# How a Nanobody Meets a YolD-like Protein, Edit by Edit

The target is a YolD-like protein from *Acholeplasma laidlawii*, perhaps one domain of it: MRPYTDRGIIKYSPFDGLAGFVDMMQELRYRLNKKPKPELQEDKLEDMDRIMKSAIQDNKQVTIMYLDDGYVYEYKGFITKLDEINRLLFIDKIKYEINNVIDIIIE

The binder is a nanobody, numbered straight along its chain, and it starts as: QVQLVESGGGLVQAEGSLRLSCLVSGDIDSYGILGWYRQAPGKQREFVARISFFFRIDYADSVRGRFTISKDNSKKTLYLQMGSLQPEDTAVYYCRLKSGGVYWGQGTQVTVSS

Predicted complex (target, then binder):
């Protein structure tokens, strides 16, 4: 009985191929689960503007939902600046592109 | 009374550019959604672009990347920069404000020749 120890076969271990396959499948799943930027209804846009105005005027904490590369995240904080020229919304120390913000609520 | 007055329309060659303006006047709260709509002959009026008070911008898919909406709150003026124009963009372009109610301008004709 002779063990099959061809050096070439050992060098191409299934784990190396599996790791590359797993990485490829993870990247594919990431790309396939991306969501497009939602088309917000006008009533929603008016509500978001009203909420932003109220939060700024009364210094209220907000939770925003924002889209980044097809995924939705949320953050809770205070609006500290609105940069109309660059269309940026600053929440605490973090800047967000206004068009990527898809929801805002007052806590 | 709110008035919307469009200007800047005209005849332009395909692949050309135009800039539309819409002056908003009257006694209104400035918190509203401004937008551009268009109506080609024999078709229903369709959305082109809009901008909210806090500068959220949306475009129709047919104009995305070619048209740019903007506004100047100090001049109470809404703009639409139209580039890479095609004959299919030929229409009457209307300015619209939604602020409690809906207000329309009279329209400005844009004609794109081939």
């Amino acid at each position: 009985m002779r063990p099959y120890t061809d050096r070439g076969i050992i060098k191409y271990s299934p784990f190396d191929g599996l790791a590359g396959f797993v990485d490829m499948m993870q990247e594919l799943r990431y790309r396939l689960n991306k969501k497009p930027k939602p088309e917000l209804q006008e009533d929603k846009l008016e509500d978001m503007d009203r909420i932003m105005k109220s939060a700024i005027q009364d210094n209220k904490q907000v939770t925003i939902m924002y889209l980044d590369d097809g995924y939705v995240y949320e953050y809770k904080g205070f609006i500290t600046k609105l940069d109309e020229i660059n269309r940026l919304l600053f929440i605490d120390k973090i800047k967000y592109e206004i068009n990527n913000v898809i929801d805002i609520i007052i806590e | 009374q709110v008035q919307l007055v469009e200007s800047g329309g005209g005849l332009v060659q395909a692949e050309g550019s135009l800039r539309l303006s819409c002056l908003v006047s009257g006694d209104i709260d400035s918190y509203g959604i401004l937008g551009w709509y268009r109506q080609a002959p024999g078709k229903q009026r369709e959305f082109v672009a809009r901008i909210s008070f806090f500068f959220r911008i949306d475009y129709a898919d047919s104009v995305r990347g070619r048209f740019t909406i903007s506004k100047d709150n100090s001049k109470k003026t809404l703009y639409l920069q139209m580039g890479s124009l095609q004959p299919e963009d030929t229409a009457v372009y209307y300015c619209r404000l939604k602020s409690g109610g809906v207000y329309w301008g009279q329209g400005t004709q844009v004609t794109v020749s081939s």

What does the binder face? On the target, a helical stretch from E42 to I56 offers acids (E42, E46, D49) alongside greasy side chains (L45, M52, I56). Around it lie the loop K37 to Q41, strand residues L82 and R87, and a closing segment with I98, N99 and V101. On the binder, I33 of CDR1 sits over E42, L45 and E46. F54 of CDR2 reaches D49, M52, K53, I56 and L82, and R96 and K98 of CDR3 pair with target acids.

All structures and outcomes here are computed by a model, not measured, and whether any of these designs really binds is unknown. Each variant is compared with the incumbent, the best design so far.

## 1. R56P

In the starting design, R56 in CDR2 packs on the target's L40, L45 and N99, and its side chain hydrogen-bonds to the backbone of N99 and V101. Could you tell me whether R56P improves the binder's affinity for the target?

No, affinity is predicted to drop, and the starting design stays the incumbent. The model gives no pose for P56 firm enough to read contacts from. Proline is smaller and carries no charge or side-chain hydrogen bond, so it probably cannot replace what arginine does here.

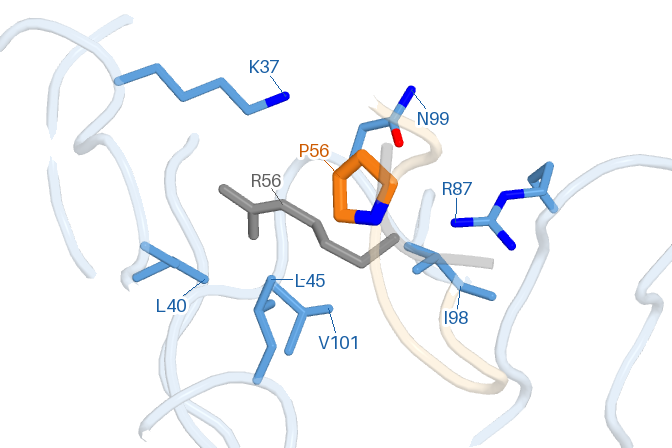
Close-up of R56P, with the old side chain in gray, the new one in orange and target residues including L45, N99 and V101 in blue. The close-ups each come from a single predicted structure, whose polar contacts are dashed; a bond that most other predictions lack is treated as absent in the text.

## 2. I33N

I33 in CDR1 packs on the target's E42, L45 and E46. Is predicted binding better or worse when it becomes asparagine, I33N?

Worse, so the incumbent is unchanged. Again the model offers no trustworthy pose, so new contacts cannot be described. A likely reason is that polar asparagine is a poor substitute for a greasy side chain beside L45.

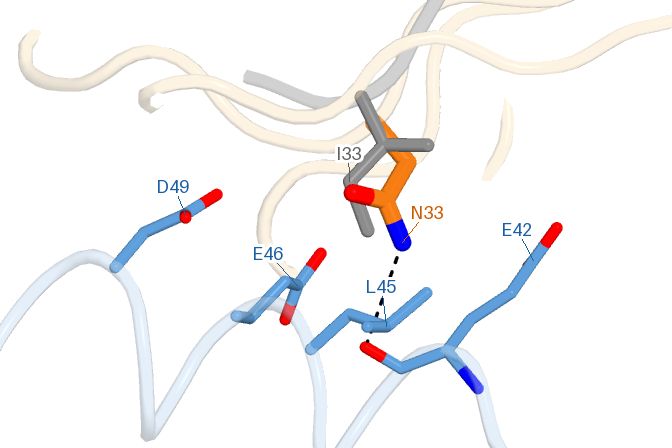
Close-up of I33N, with target residues E42, L45, E46 and D49.

## 3. F55Y

F55 in CDR2 packs on the target's E84 and R87. Tyrosine keeps the ring and adds a hydroxyl. Is the F55Y variant likely to gain affinity or lose it?

It is predicted to gain affinity, and it becomes the incumbent. Y55 still packs on E84 and R87, and now hydrogen-bonds to E84, while its backbone hydrogen-bonds to R87. The added hydroxyl suits a charged, polar patch, which probably explains the gain.

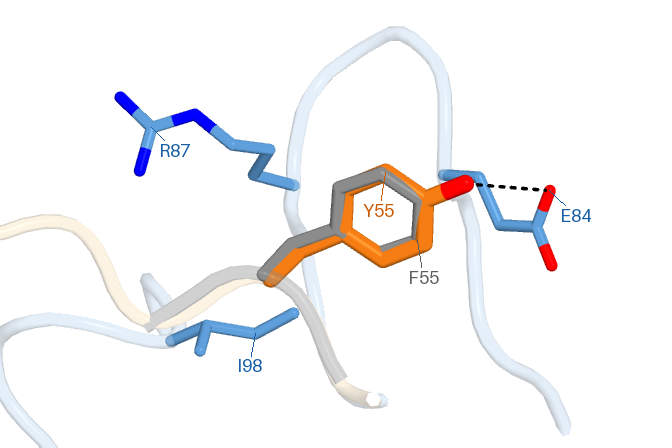
Close-up of F55Y, with target residues E84, R87 and I98.

## 4. R56I with I57T

Two neighbors in CDR2 change together. R56 has the contacts described earlier, with L40, L45, N99 and V101. I57 packs on the target's R87, and its backbone hydrogen-bonds to N99. If the budget covers only variants that improve binding, does R56I with I57T qualify?

It qualifies: predicted binding goes up by a large margin, and the pair is carried forward. I56 now packs on L45, M48 and I98. T57 hydrogen-bonds to N99, and its backbone to K37. Some contacts go, including a salt bridge from K98 to D43. Perhaps a greasy residue suits the greasy patch and a polar one suits N99, but the edits arrive together, so neither can claim the credit.

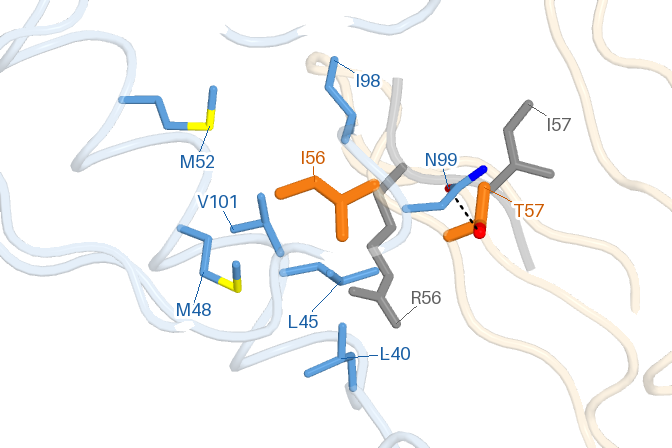
Close-up of R56I with I57T, with target residues including L45, M48, I98 and N99.

## 5. I33S

Back to I33, still packed on E42, L45 and E46 of the target. Serine is small and polar. Does I33S improve the binder's affinity?

No, affinity is predicted to drop, and by a lot; the incumbent stands. S33 does gain a hydrogen bond to E42, but its packing on L45 and E46 is gone. Nearby, S52 no longer packs on L45, nor Y55 on I98. One new polar contact probably cannot pay for the lost greasy bulk.

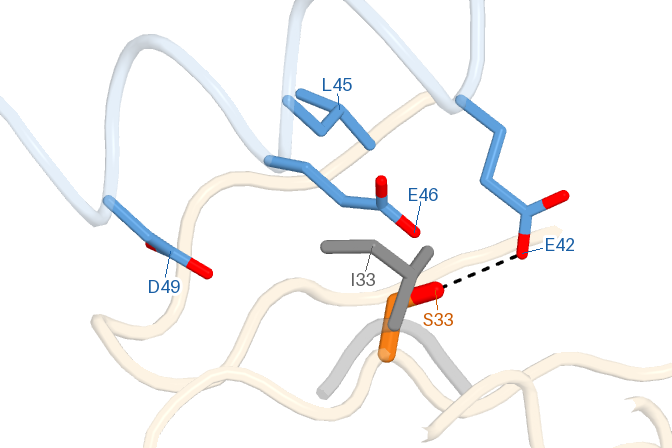
Close-up of I33S, with target residues E42, L45, E46 and D49.

## 6. D58A

D58 in CDR2 packs on the target's E39 and L40, and its side chain hydrogen-bonds to the backbone of L40. Alanine gives up that hydrogen bond. With D58A, is binding worse or better?

Better, by prediction, and D58A joins the incumbent. A58 still packs on E39 and L40, while F47 of the framework now packs on E39 and R50 on E42. The likely reason is charge: aspartate sits beside the target's own acid, E39, and alanine removes that repulsion.

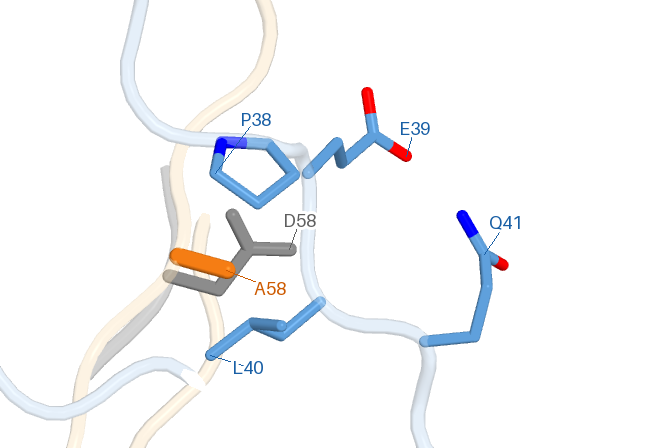
Close-up of D58A, with target residues P38, E39, L40 and Q41.

## 7. Y59L

Y59, at the end of CDR2, makes only marginal contact with the target's E39. Would you expect the Y59L variant to gain or lose affinity?

Likely neither; predicted affinity holds, and the incumbent stays. L59 grazes E39 just as lightly. A side chain that does so little at the interface probably has little to lose.

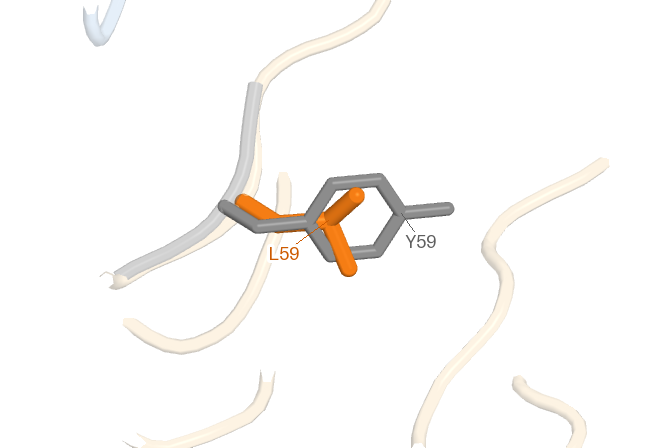
Close-up of Y59L, where no target residue is close enough to be drawn.

## 8. Y31F with F54L

Here are two edits again. Y31 in CDR1 packs on the target's K53. F54 in CDR2 packs on D49, M52, K53, I56 and L82, and its backbone hydrogen-bonds to D49. Suppose we pay only for improvements: does Y31F with F54L earn its place?

It doesn't; predicted binding falls sharply, and the incumbent remains. F31 leaves K53 and only brushes D49. L54 keeps its backbone hydrogen bond and its packing on D49, M52 and L82, but loses K53 and I56. Leucine is smaller than phenylalanine and not aromatic, which may matter, but this variant cannot divide the blame between the two edits.

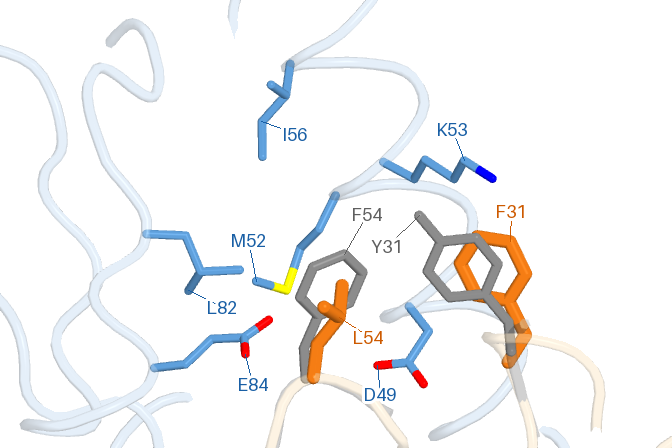
Close-up of Y31F with F54L, with target residues D49, M52, K53, I56, L82 and E84.

## 9. T57V with K98Y

T57 packs on the target's N99 and hydrogen-bonds to it, and its backbone hydrogen-bonds to K37 and N99. K98 in CDR3 packs on E42 and forms a salt bridge with E46. What do you say: does T57V with K98Y raise the affinity?

No, it is predicted to drop steeply, and the incumbent holds. V57 keeps only the backbone hydrogen bond to N99. Y98 packs on E46, without the salt bridge. Y55 gains packing on L82, but S52 loses L45. Lost polarity at 57 and lost charge at 98 are both plausible causes, and this variant does not separate them.

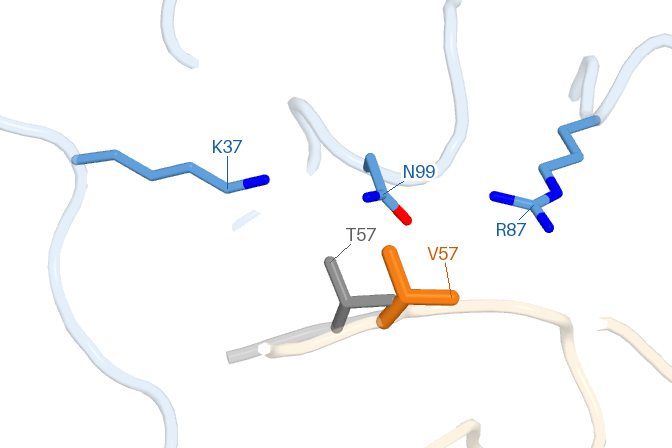
Close-up of the T57V edit, with target residues K37, R87 and N99.

## 10. G32N

G32 in CDR1 has only a slight contact with the target's D49. Does G32N make predicted binding better or worse?

Worse, so the incumbent stays. Yet N32 touches D49 just as slightly as glycine did. The contacts don't explain this result, and it is best left unexplained.

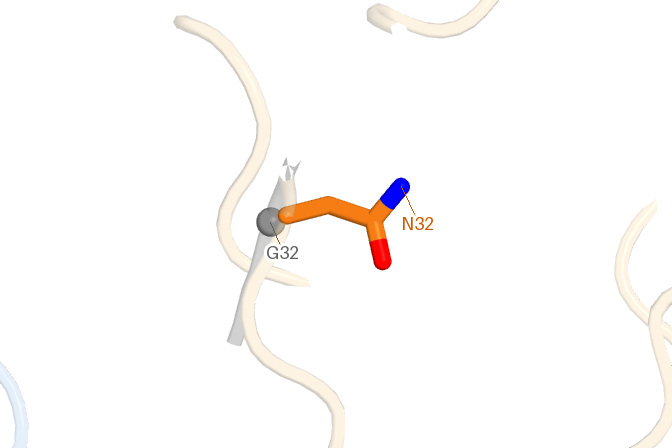
Close-up of G32N, where no target residue is close enough to be drawn.

## 11. R50Y

R50 in CDR2 packs on the target's Q41, E42 and L45, and its side chain hydrogen-bonds to the backbone of L40. Is the R50Y variant likely to gain or lose affinity?

Likely to lose affinity, and heavily; the incumbent is kept. Y50 hydrogen-bonds to E42 and packs on E42 and L45, but the links to L40 and Q41 are gone. So are F47's packing on E39 and K98's on E42. Tyrosine lacks arginine's positive charge, probably a real cost next to an acid.

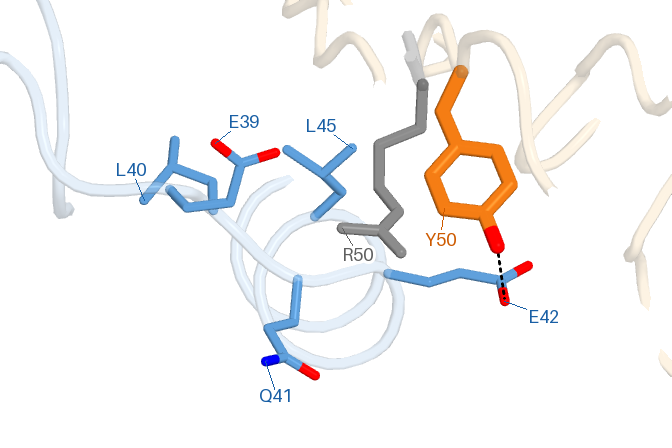
Close-up of R50Y, with target residues E39, L40, Q41, E42 and L45.

## 12. I33Y

I33 once more, on E42, L45 and E46. This time the replacement is large and aromatic. Does I33Y qualify as a variant that improves binding?

It doesn't; predicted binding goes down by a wide margin, and the incumbent stands. No dependable pose emerges for Y33. Tyrosine is much bulkier than isoleucine, so the space that fits I33 may simply not admit it.

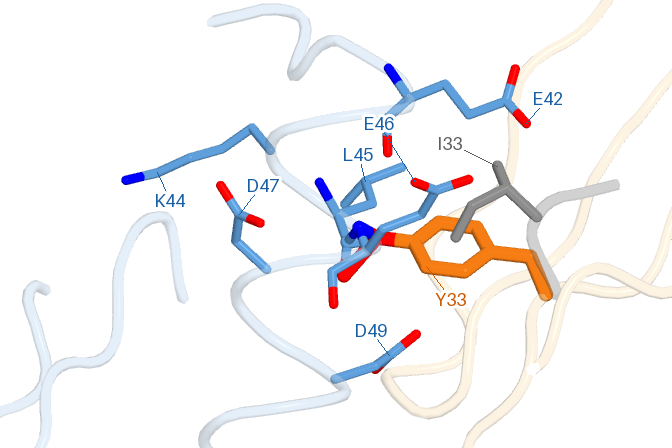
Close-up of I33Y, with target residues including E42, L45, E46 and D49.

## 13. I33R

Two of I33's three target partners, E42 and E46, are acids. Might a positive charge please them? Tell me, then, whether I33R improves affinity.

No, affinity is predicted to drop far, and the incumbent is untouched. The model cannot place R33 with confidence. Attractive charge evidently does not suffice here; arginine is also longer and more polar than isoleucine, a likely mismatch beside L45.

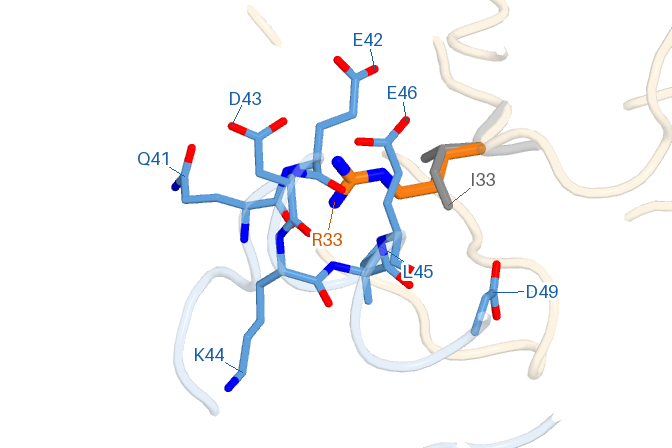
Close-up of I33R, laid onto the earlier design's pose, with target residues including E42, L45 and E46.

## 14. K98Y

Now K98Y stands alone. K98 packs on the target's E42 and forms a salt bridge with E46. Is binding better or worse with tyrosine there?

Worse, by a large predicted margin, and the incumbent remains. Y98 packs on E42 and hydrogen-bonds to D43, but the salt bridge is lost, as is I33's packing on E42. Among so many acids, losing a positive charge is the probable reason. This edit is therefore damaging by itself, though what T57V adds remains open.

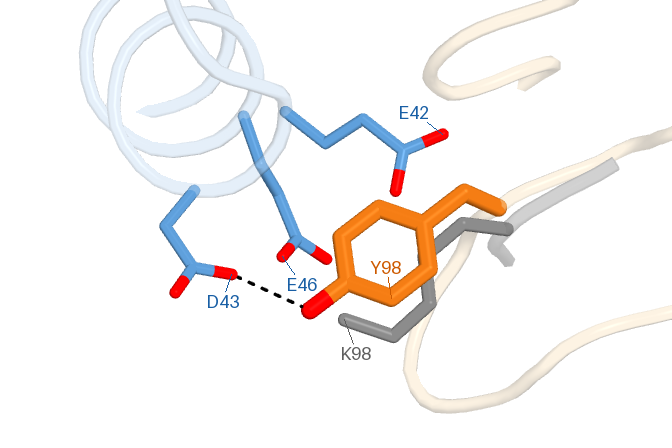
Close-up of K98Y, with target residues E42, D43 and E46.

## 15. F54T

F54 still packs on D49, M52, K53, I56 and L82, with its backbone hydrogen-bonded to D49. Assess threonine: does F54T gain or lose affinity?

It is likely to lose a great deal, so the incumbent stays. No reliable pose is available for T54. Threonine is small and has no ring, so it probably cannot fill the space among M52, I56 and L82.

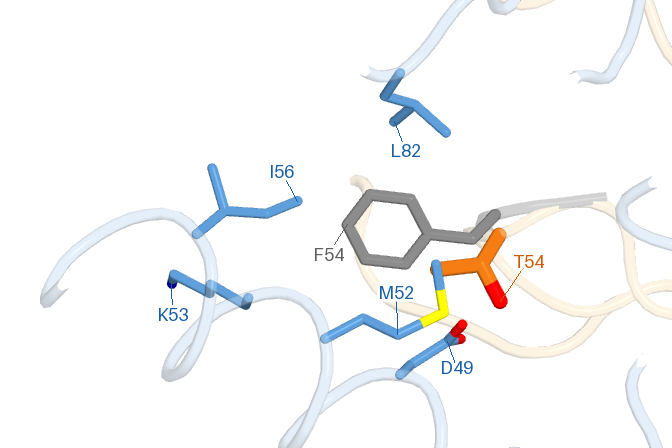
Close-up of F54T, laid onto the earlier design's pose, with target residues D49, M52, K53, I56 and L82.

## 16. F53S

F53, next door in CDR2, touches the target through a backbone hydrogen bond to D49. Does F53S qualify for a budget reserved for gains?

It doesn't; predicted binding is flat, and the incumbent is kept. S53 retains the backbone hydrogen bond and adds one from its side chain to D49. The phenylalanine ring was making no listed contact, which probably explains why losing it costs so little.

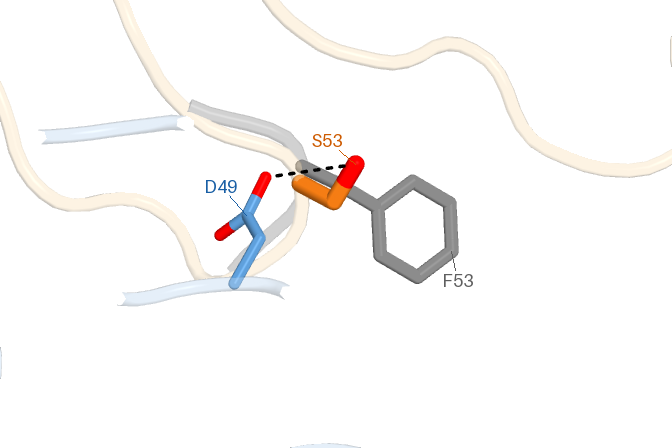
Close-up of F53S, with target residue D49.

## 17. F54Y

What if F54 keeps its ring and gains a hydroxyl? The old contacts are the same five residues, plus the backbone hydrogen bond to D49. Does F54Y improve affinity?

No, affinity is predicted to hold steady, and the incumbent stays. Y54 keeps every one of those contacts, and R64 gains a side-chain hydrogen bond to the backbone of K37. The aromatic ring is probably what counts here, with the hydroxyl adding nothing noticeable.

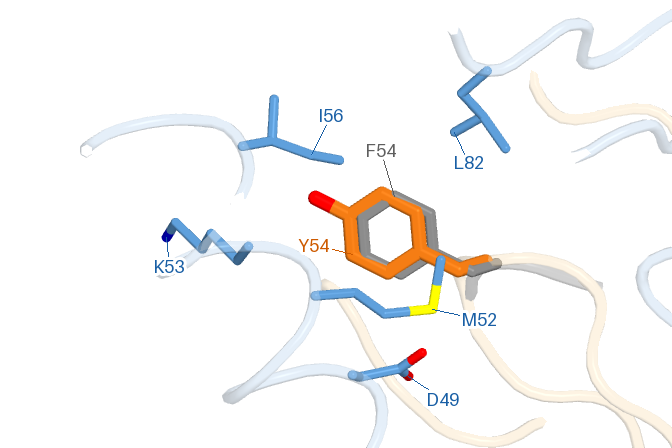
Close-up of F54Y, with target residues D49, M52, K53, I56 and L82.

## The design that remains

The overall best is the incumbent carrying F55Y, R56I, I57T and D58A, predicted to bind far better than the starting design: QVQLVESGGGLVQAEGSLRLSCLVSGDIDSYGILGWYRQAPGKQREFVARISFFYITAYADSVRGRFTISKDNSKKTLYLQMGSLQPEDTAVYYCRLKSGGVYWGQGTQVTVSS

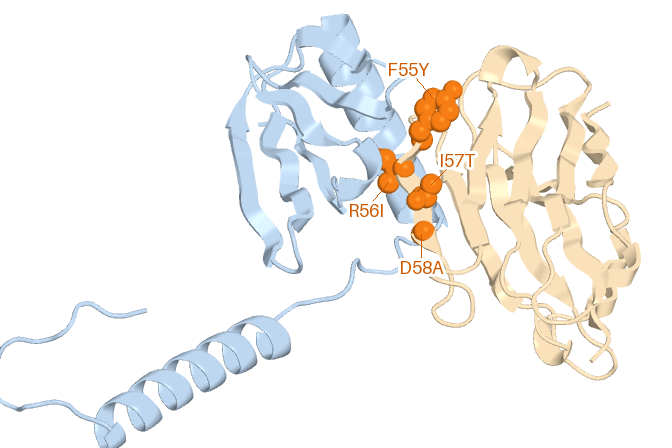
The whole final complex, target in pale blue and binder in pale orange, with the side chains that differ from the start shown as orange spheres.

## What does this target want from a binder?

The predictions favor a greasy, mid-sized side chain at position 33, against L45 and between E42 and E46: asparagine, serine, tyrosine and arginine all lose there. They favor an aromatic ring at 54, among M52, I56 and L82, where phenylalanine and tyrosine do equally well and threonine fails.

Facing the target's acids, they favor positive charge. R50 and K98 both lose badly to tyrosine, even though tyrosine finds hydrogen bonds of its own. R96, in a salt bridge with E42, fits the same picture but is never tested. The reverse also holds: an acid at 58, beside E39, is better replaced by alanine.

At 55, tyrosine is favored over phenylalanine near E84 and R87. At 56 and 57, isoleucine with threonine is strongly favored over the original arginine with isoleucine, but only as a pair; proline at 56 is disfavored.

Positions 53 and 59 look tolerant of the single changes tried. G32 is best left alone, for reasons the contacts don't show, and Y31 remains an open question, since it changes only alongside F54. Above all, avoid trading a well-packed greasy residue or a well-placed positive charge for one new hydrogen bond: in these predictions, that exchange does not pay.